Editing a minibinder against a Parcubacteria carbonic anhydrase

The binder covered a mostly helical surface of a carbonic anhydrase from the Parcubacteria group, where two stretches of chain present hydrophobic side chains among charged and polar ones. All structures and binding outcomes described here were computed, and none came from an experiment.

Target sequence: MEKNNILLFNSLKEHYIADACIVWCFDDRFTELLNEFIKSRGYKNYDLVKVAGGAKSLASPENEAERLFLLKQIRTSINLHNAKKVILMCHEDCGAYGGKKAFSDDDNEQEKICVDLKEAEHILKNNLPKEVEVEIIFADFGGIISVG

Starting binder, 73 residues: QTPEERVEELLVEALDNPPDSDRWIELLERAAELGVEDMYFYFAYRKGNETVQAALRRLAREHPAVAEGLKNV

A model of the two together, with the target as the first chain:
């Protein structure tokens, strides 16, 4: 029987070790930034968790089932693909936070979202194996800012 | 179903649909008896009222796995 191919592409069959588990917001305005970030870090293989709000659900989920889902994705990357690094991203003007207008100004927005990033980092560092490194980043429309 | 998955099933449902304190404590006791470490003991404490928090501190004295979950509260 003939196949009805939509796109021909040879994907590699080999299993891999994940250089990082990357938690990113699904906002497409930050998709090219993600690719530039991956390139700048030299990650050859990674596990990508691209969801609304990025790392938000680890710290301020709408419900605990949402937090558990994201935690399970991260644990799976560690256990199955041996990831030793987790990248947690949130960004400016994030709809999951109500967008920029939900905050008094840009500094307030960045501060409030970075409180969530630090809480998410705390949660992971106290509940993942000690050898797993956690990195938190805040993205704006000019690039990536270290959360300190 | 692993014991960790069972703890998470018990605690996440209760956190998302909070019962009264007596029932919450009952669920925490059932979860503690499974004897596994789980991060959801931490969240049960963080979101619990004083009565629930006191019960978790008691369970931590009786169950090392609960104590581990409460180490950073």
């Amino acid at each position: 029987m003939e196949k009805n191919n939509i796109l021909l592409f040879n994907s590699l069959k080999e299993h891999y070790i994940a250089d990082a588990c990357i938690v990113w917001c699904f906002d497409d305005r930050f998709t090219e930034l993600l690719n530039e970030f991956i390139k700048s870090r030299g990650y050859k293989n990674y596990d990508l968790v691209k969801v609304a709000g990025g790392a938000k659900s680890l710290a301020s989920p709408e419900n605990e089932a949402e937090r558990l889902f994201l935690l399970k994705q991260i644990r799976t990357s560690i256990n199955l693909h041996n990831a030793k690094k987790v990248i947690l991203m949130c960004h400016e003007d994030c709809g999951a936070y109500g967008g920029k207008k939900a905050f008094s100004d840009d500094d307030n927005e960045q501060e409030k979202i970075c409180v969530d990033l630090k809480e998410a980092e705390h949660i992971l560092k106290n509940n993942l194996p000690k050898e797993v490194e956690v990195e938190i980043i805040f993205a704006d429309f000019g690039g990536i800012i270290s959360v300190g | 179903q692993t014991p960790e998955e069972r703890v998470e099933e018990l605690l996440v449902e209760a956190l998302d649909n909070p019962p009264d304190s007596d029932r919450w404590i009952e669920l925490l006791e059932r979860a503690a008896e499974l004897g596994v470490e789980d991060m959801y003991f931490y969240f049960a404490y963080r979101k619990g009222n004083e009565t629930v928090q006191a019960a978790l501190r008691r369970l931590a004295r009786e169950h090392p796995a609960v104590a581990e979950g409460l180490k950073n509260v």

One target stretch ran from N63 to R75, with L68 and L71 flanked by the charges of E64, R67, K72 and R75. The other ran from E119 to L128 and included I123, N126 and N127. The starting binder met them mainly with helices 1 and 3, plus N72 near its C terminus. Each step edited the reference, meaning the best design so far, and was compared with it. All edits were to the binder.

Step 1. E8I, Y40V and F43H together decreased predicted affinity sharply. In the reference, E8 on helix 1 paired with the target's R75 and touched its L68. On helix 3, Y40 packed and hydrogen-bonded at target E64 and L68, while F43 lay against target R67 and I123. The edits removed a charge and two large aromatic surfaces, but the variant had no reliable pose, and the loss could not be assigned to any one of them.

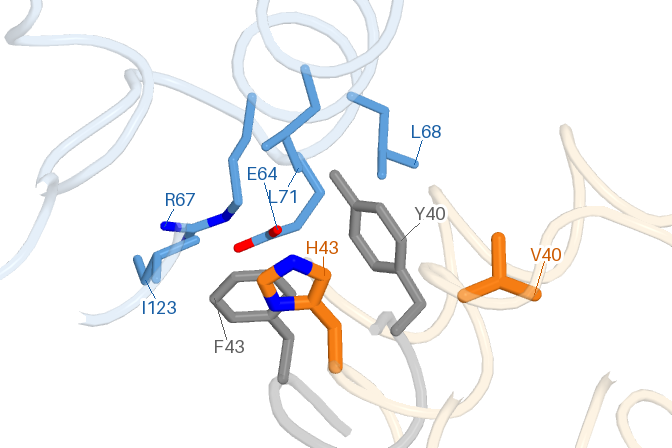
Y40V and F43H near target E64, R67, L68, L71 and I123, with old side chains in gray, new ones in orange and target residues in blue. Only one of the repeated predictions is pictured each time, with dashes for its possible hydrogen bonds; some don't hold up in repeat predictions, and the text doesn't count them.

Step 2. Y42E, on helix 3, had a positive predicted effect and became the reference. The tyrosine had only grazed target E119 and H122, and the glutamate made no lasting contact. Binder M39 gained packing on target I123, while binder R46 lost its salt bridge to E119. These shifts did not clearly explain the gain.

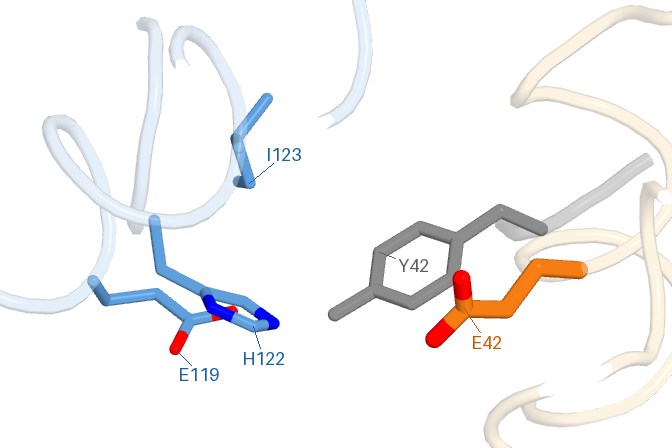
Y42E with target E119, H122 and I123.

Step 3. With K47N, predicted affinity fell steeply. The lysine on helix 3 had formed a salt bridge with target E64, despite lying near the like charge of target R67. The variant could not be placed with confidence. Asparagine is shorter and neutral, so loss of the bridge was a plausible cause.

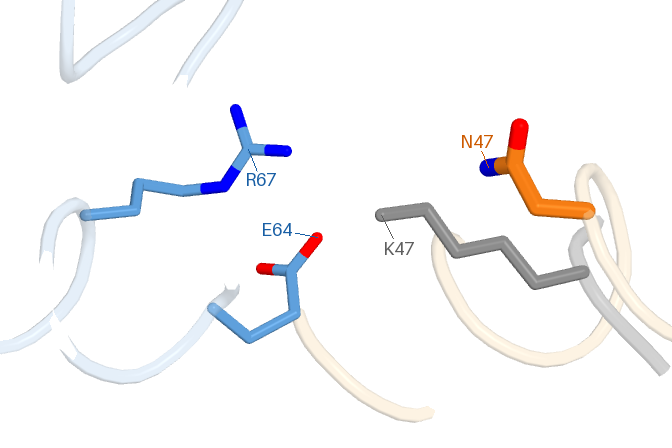
K47N laid onto the earlier design's pose, with target E64 and R67.

Step 4. K71R, on helix 5, increased predicted affinity and was carried forward. The lysine had no persistent target contact, whereas the arginine hydrogen-bonded to the backbone of target N126. Its reach and multiple donors probably suited that backbone, outweighing its proximity to target R75 and the loss of binder M39's packing on I123. The reference now carried Y42E and K71R, and several of its other contacts had shifted, as later steps describe.

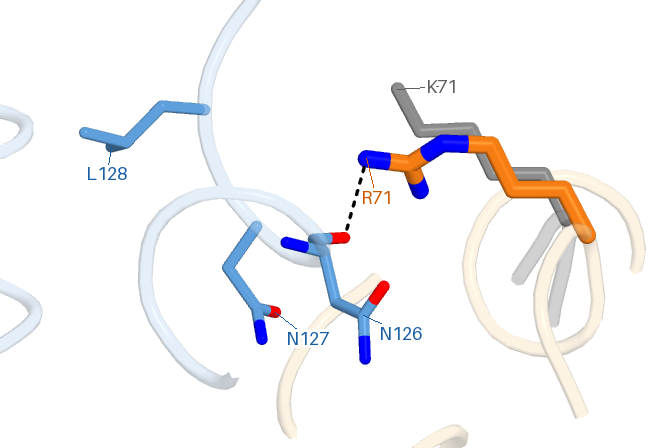
K71R with target N126, N127 and L128, the old binder laid onto the new pose.

Step 5. R30A left predicted affinity essentially unchanged, and the reference was retained. Neither arginine nor alanine at this helix 2 position held a contact with the target, consistent with a site outside the interface.

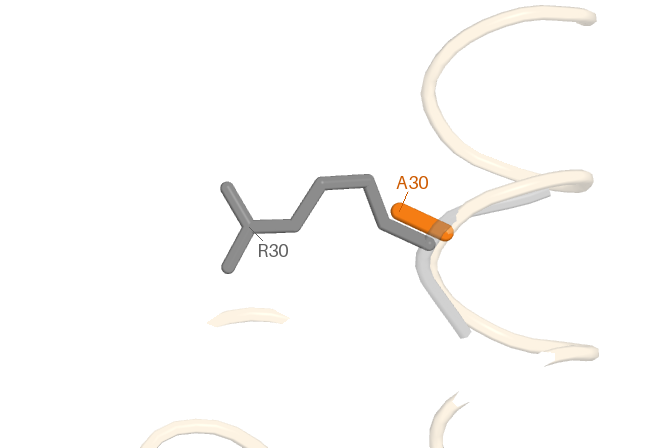
R30A, with no target residue close enough to draw.

Step 6. The predicted effect of E8A, Y40D and F43M was strongly negative. In this reference, binder E8 paired with target K72, Y40 rested on target L68, and F43 covered target R67, L68 and L71. No dependable pose emerged. Replacing a ring with a carboxylate beside a leucine may have been costly, but the edits were not tested separately.

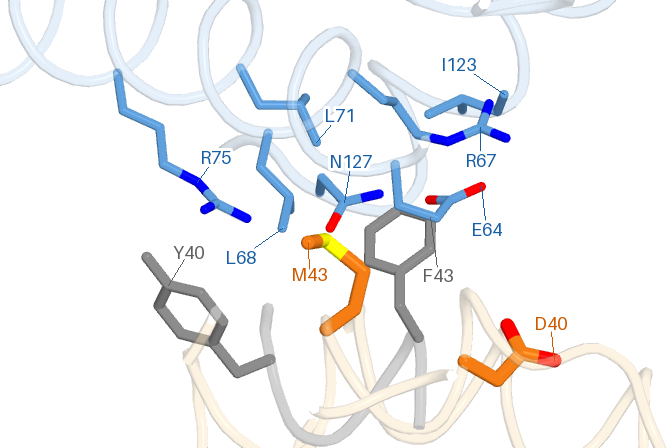
F43M and Y40D with target E64, R67, L68, L71, R75, I123 and N127.

Step 7. E37I caused a large decrease in predicted affinity. From the loop before helix 3, the glutamate had formed salt bridges with target K72 and R75. Isoleucine merely brushed target R75 and N127. The binder also lost the bridge from K47 to E64 and the bond from R71 to the N126 backbone, suggesting that the acid helped seat the wider interface.

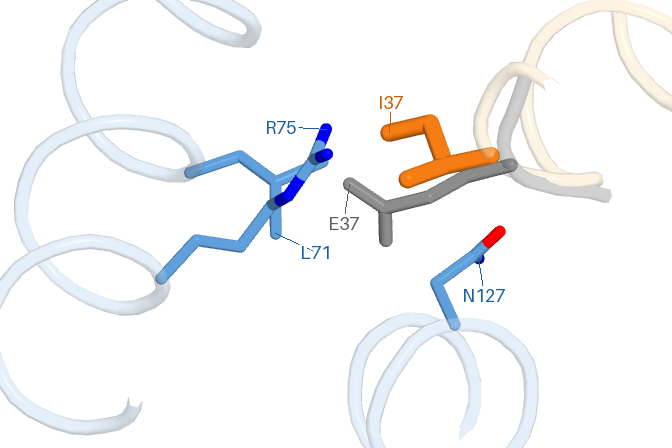
E37I with target L71, R75 and N127, the old binder laid onto the new pose.

Step 8. Predicted affinity decreased with D16E, G35D and N72S. Binder D16, on helix 1, had packed against target N63 and E64 and bonded to the E64 backbone. Glutamate kept that bond and the N63 contact but lost the packing on E64. Serine at binder position 72 still touched target N126, without the asparagine's hydrogen bond to its backbone. Loop position 35 stayed out of contact. Either lost interaction could have contributed.

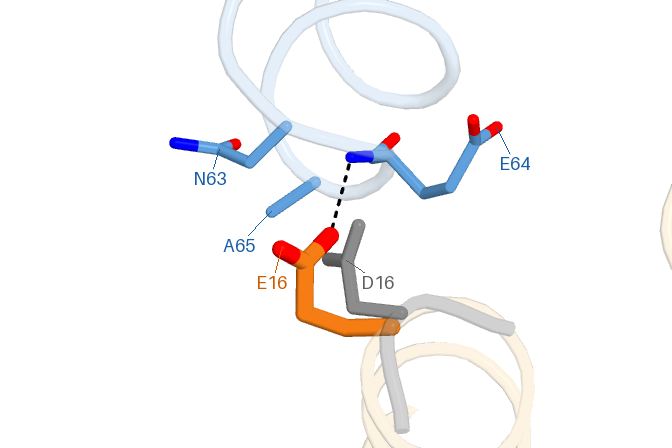
D16E with target N63, E64 and A65.

Step 9. D16Q, E42Q and R46L had a large negative predicted effect. Besides D16's contacts at target N63 and E64, the reference had a hydrogen bond from binder E42 to target N127, while binder R46 only skimmed N126. Glutamine at 16 removed a charge that had sat near the acidic E64, but any benefit was invisible in this combination, which gave no trustworthy pose.

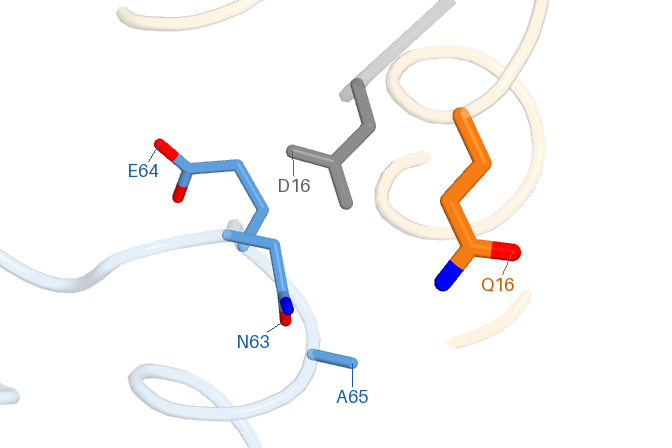
D16Q with target N63, E64 and A65.

Step 10. K47D lowered predicted affinity greatly. The lysine had both packed against target E64 and paired with it, whereas aspartate set one negative charge beside another. Binder Y40 gained a hydrogen bond to the backbone of target L68, which apparently could not offset the exchange of attraction for repulsion.

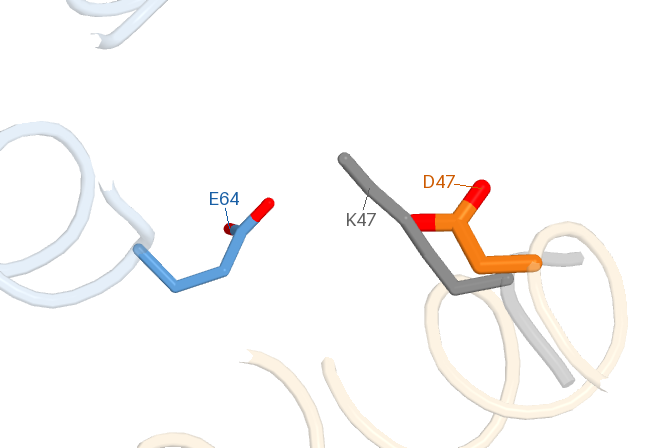
K47D with target E64, the old binder laid onto the new pose.

Step 11. For L15F, D38A and R71K, the predicted effect was heavily negative. Binder L15 on helix 1 had packed on target E64, D38 on helix 3 had paired with target R75, and R71 had bonded to the target's N126 backbone. The variant's placement was uncertain. It undid the gain of step 4 while removing an acid and adding bulk, and each edit's share remained unknown.

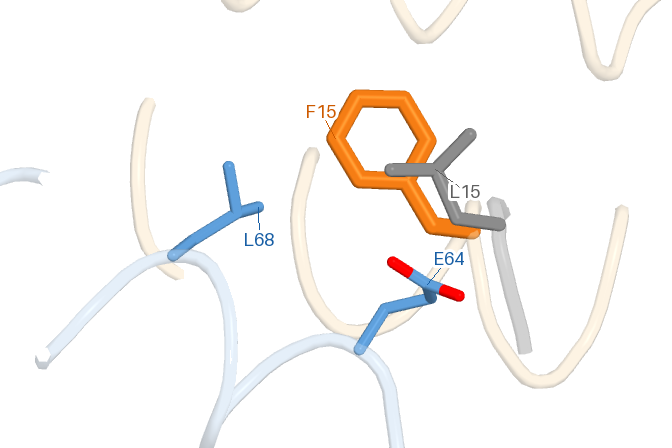
L15F with target E64 and L68.

Step 12. E37K decreased predicted affinity. The glutamate's bridges to target K72 and R75 disappeared, and the lysine found no stable partner. Together with step 7, this suggested a preference for an acid here. The contacts did not settle why reversing the charge cost less than introducing isoleucine.

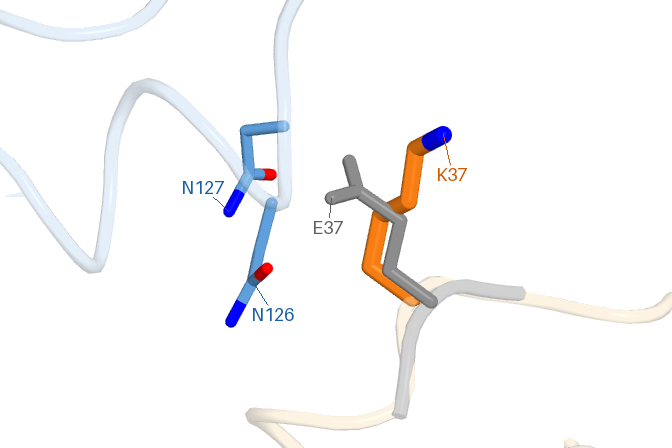
E37K with target N126 and N127, the old binder laid onto the new pose.

Step 13. Combining E8V, D20N and E42Y produced a steep drop in predicted affinity. Binder E8 had paired with target K72, E42 had hydrogen-bonded to target N127, and D20, in a loop, had no regular contact. Without a credible pose, the cause was unresolved. As in steps 1 and 6, the acid at 8 had been removed, though never alone.

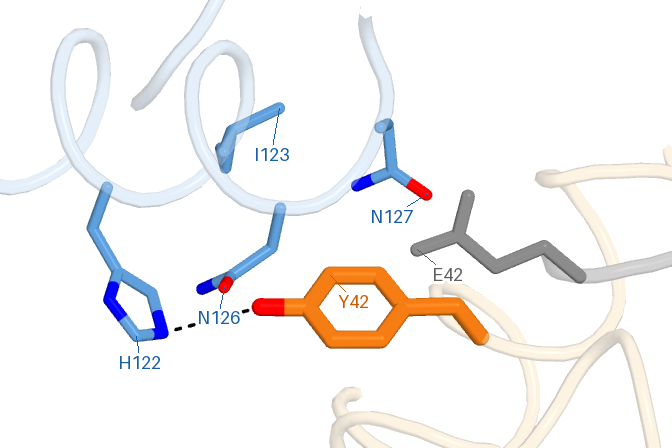
E42Y with target H122, I123, N126 and N127.

Step 14. E42I, K47R and N72D reduced predicted affinity by a wide margin. The original side chains had made polar contacts with target N127, E64 and N126, respectively. Isoleucine cannot hydrogen-bond through its side chain, and aspartate lacks asparagine's donor group. The pose was too uncertain to show which changes mattered.

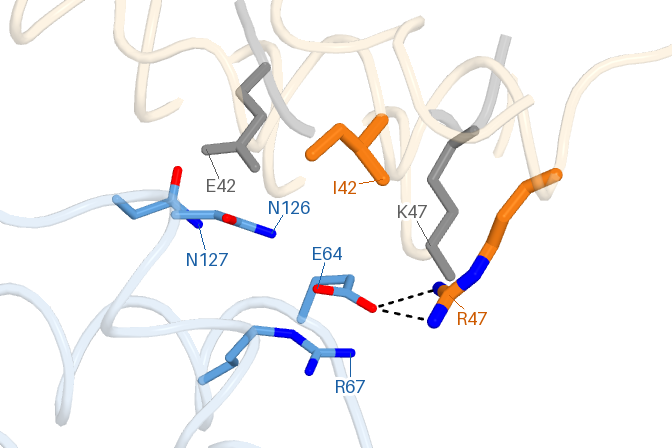
K47R and E42I with target E64, R67, N126 and N127.

Step 15. The predicted effect of D38Q was large and negative. Aspartate's salt bridge with target R75 gave way to a hydrogen bond from glutamine to the backbone of target N127, and binder M39 gained packing on target L68. The new contacts seemed a poor substitute for the charge pair.

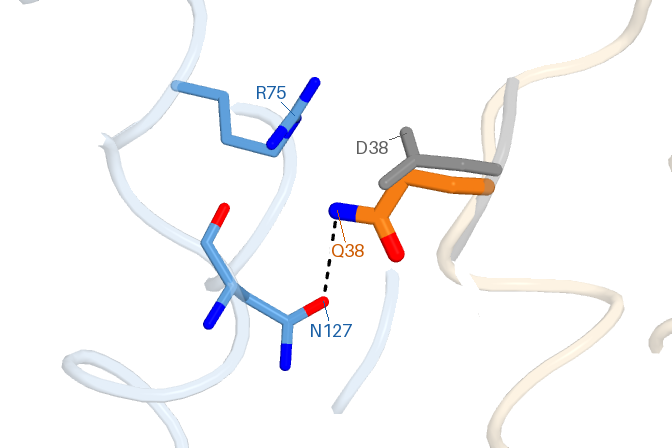
D38Q with target R75 and N127.

Step 16. K47R, now on its own, decreased predicted affinity sharply. Arginine preserved the packing and salt bridge at target E64, and binder M39 gained contact with target I123. The larger cation lay near target R67, a possible source of repulsion, but lysine had also done so in step 3. The contacts therefore did not account for the size of the loss.

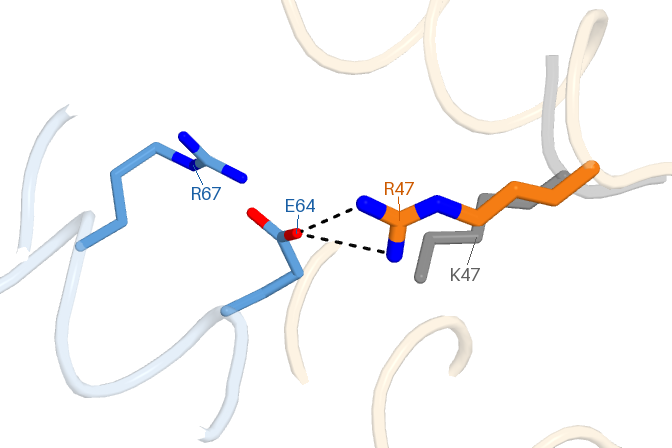
K47R with target E64 and R67, the old binder laid onto the new pose.

Step 17. With R30A, E42Y and V73F, predicted affinity increased, and all three edits entered the reference. Tyrosine at 42 replaced the hydrogen bond to target N127 with packing on N126 and N127. Positions 30 and 73 made no steady contact. Binder M39 gained packing on target L68 and F43 on I123, and R46 recovered its bridge to E119. The tyrosine sat differently from the one removed in step 2, so its value may have depended on its surroundings. R30A had been neutral alone, but neither of the other edits was isolated here.

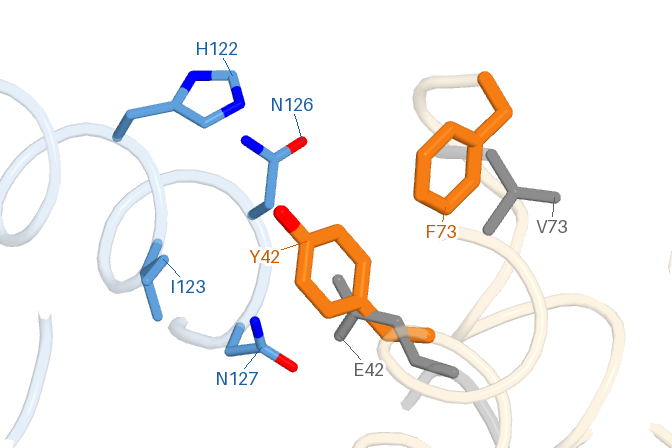
E42Y and V73F with target H122, I123, N126 and N127.

The design from step 17 was the best overall, with a confidently modelled interface and a large increase in predicted affinity over the start. Because position 42 had returned to tyrosine, it differed from the start only by R30A, K71R and V73F.

Final binder: QTPEERVEELLVEALDNPPDSDRWIELLEAAAELGVEDMYFYFAYRKGNETVQAALRRLAREHPAVAEGLRNF

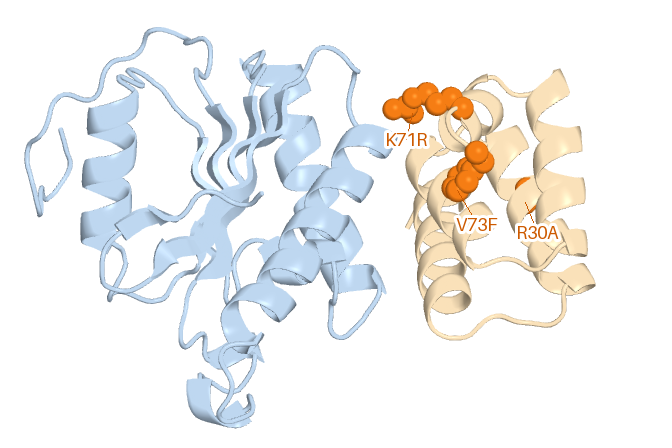
The whole final complex, with the target in pale blue, the binder in pale orange and side chains that differ from the start as orange spheres.

On this target, the predictions favored a hydrophobic core bordered by matched charges. Single edits gave the clearest support to acids at binder positions 37 and 38 facing target R75, lysine specifically at 47 facing target E64, and arginine at 71 reaching the target backbone around N126. Binder M39, Y40 and F43 together covered target L68, L71 and I123, while V12 and L15 packed at E64. Combined edits gave weaker support for keeping the rings at 40 and 43, the acid at 8 opposite target K72, aspartate at 16 and asparagine at 72. Position 42 accepted glutamate or tyrosine depending on context, and position 30 tolerated alanine. The predictions argued against removing or reversing the charges at 37, 38 and 47, and against assuming that arginine and lysine are interchangeable.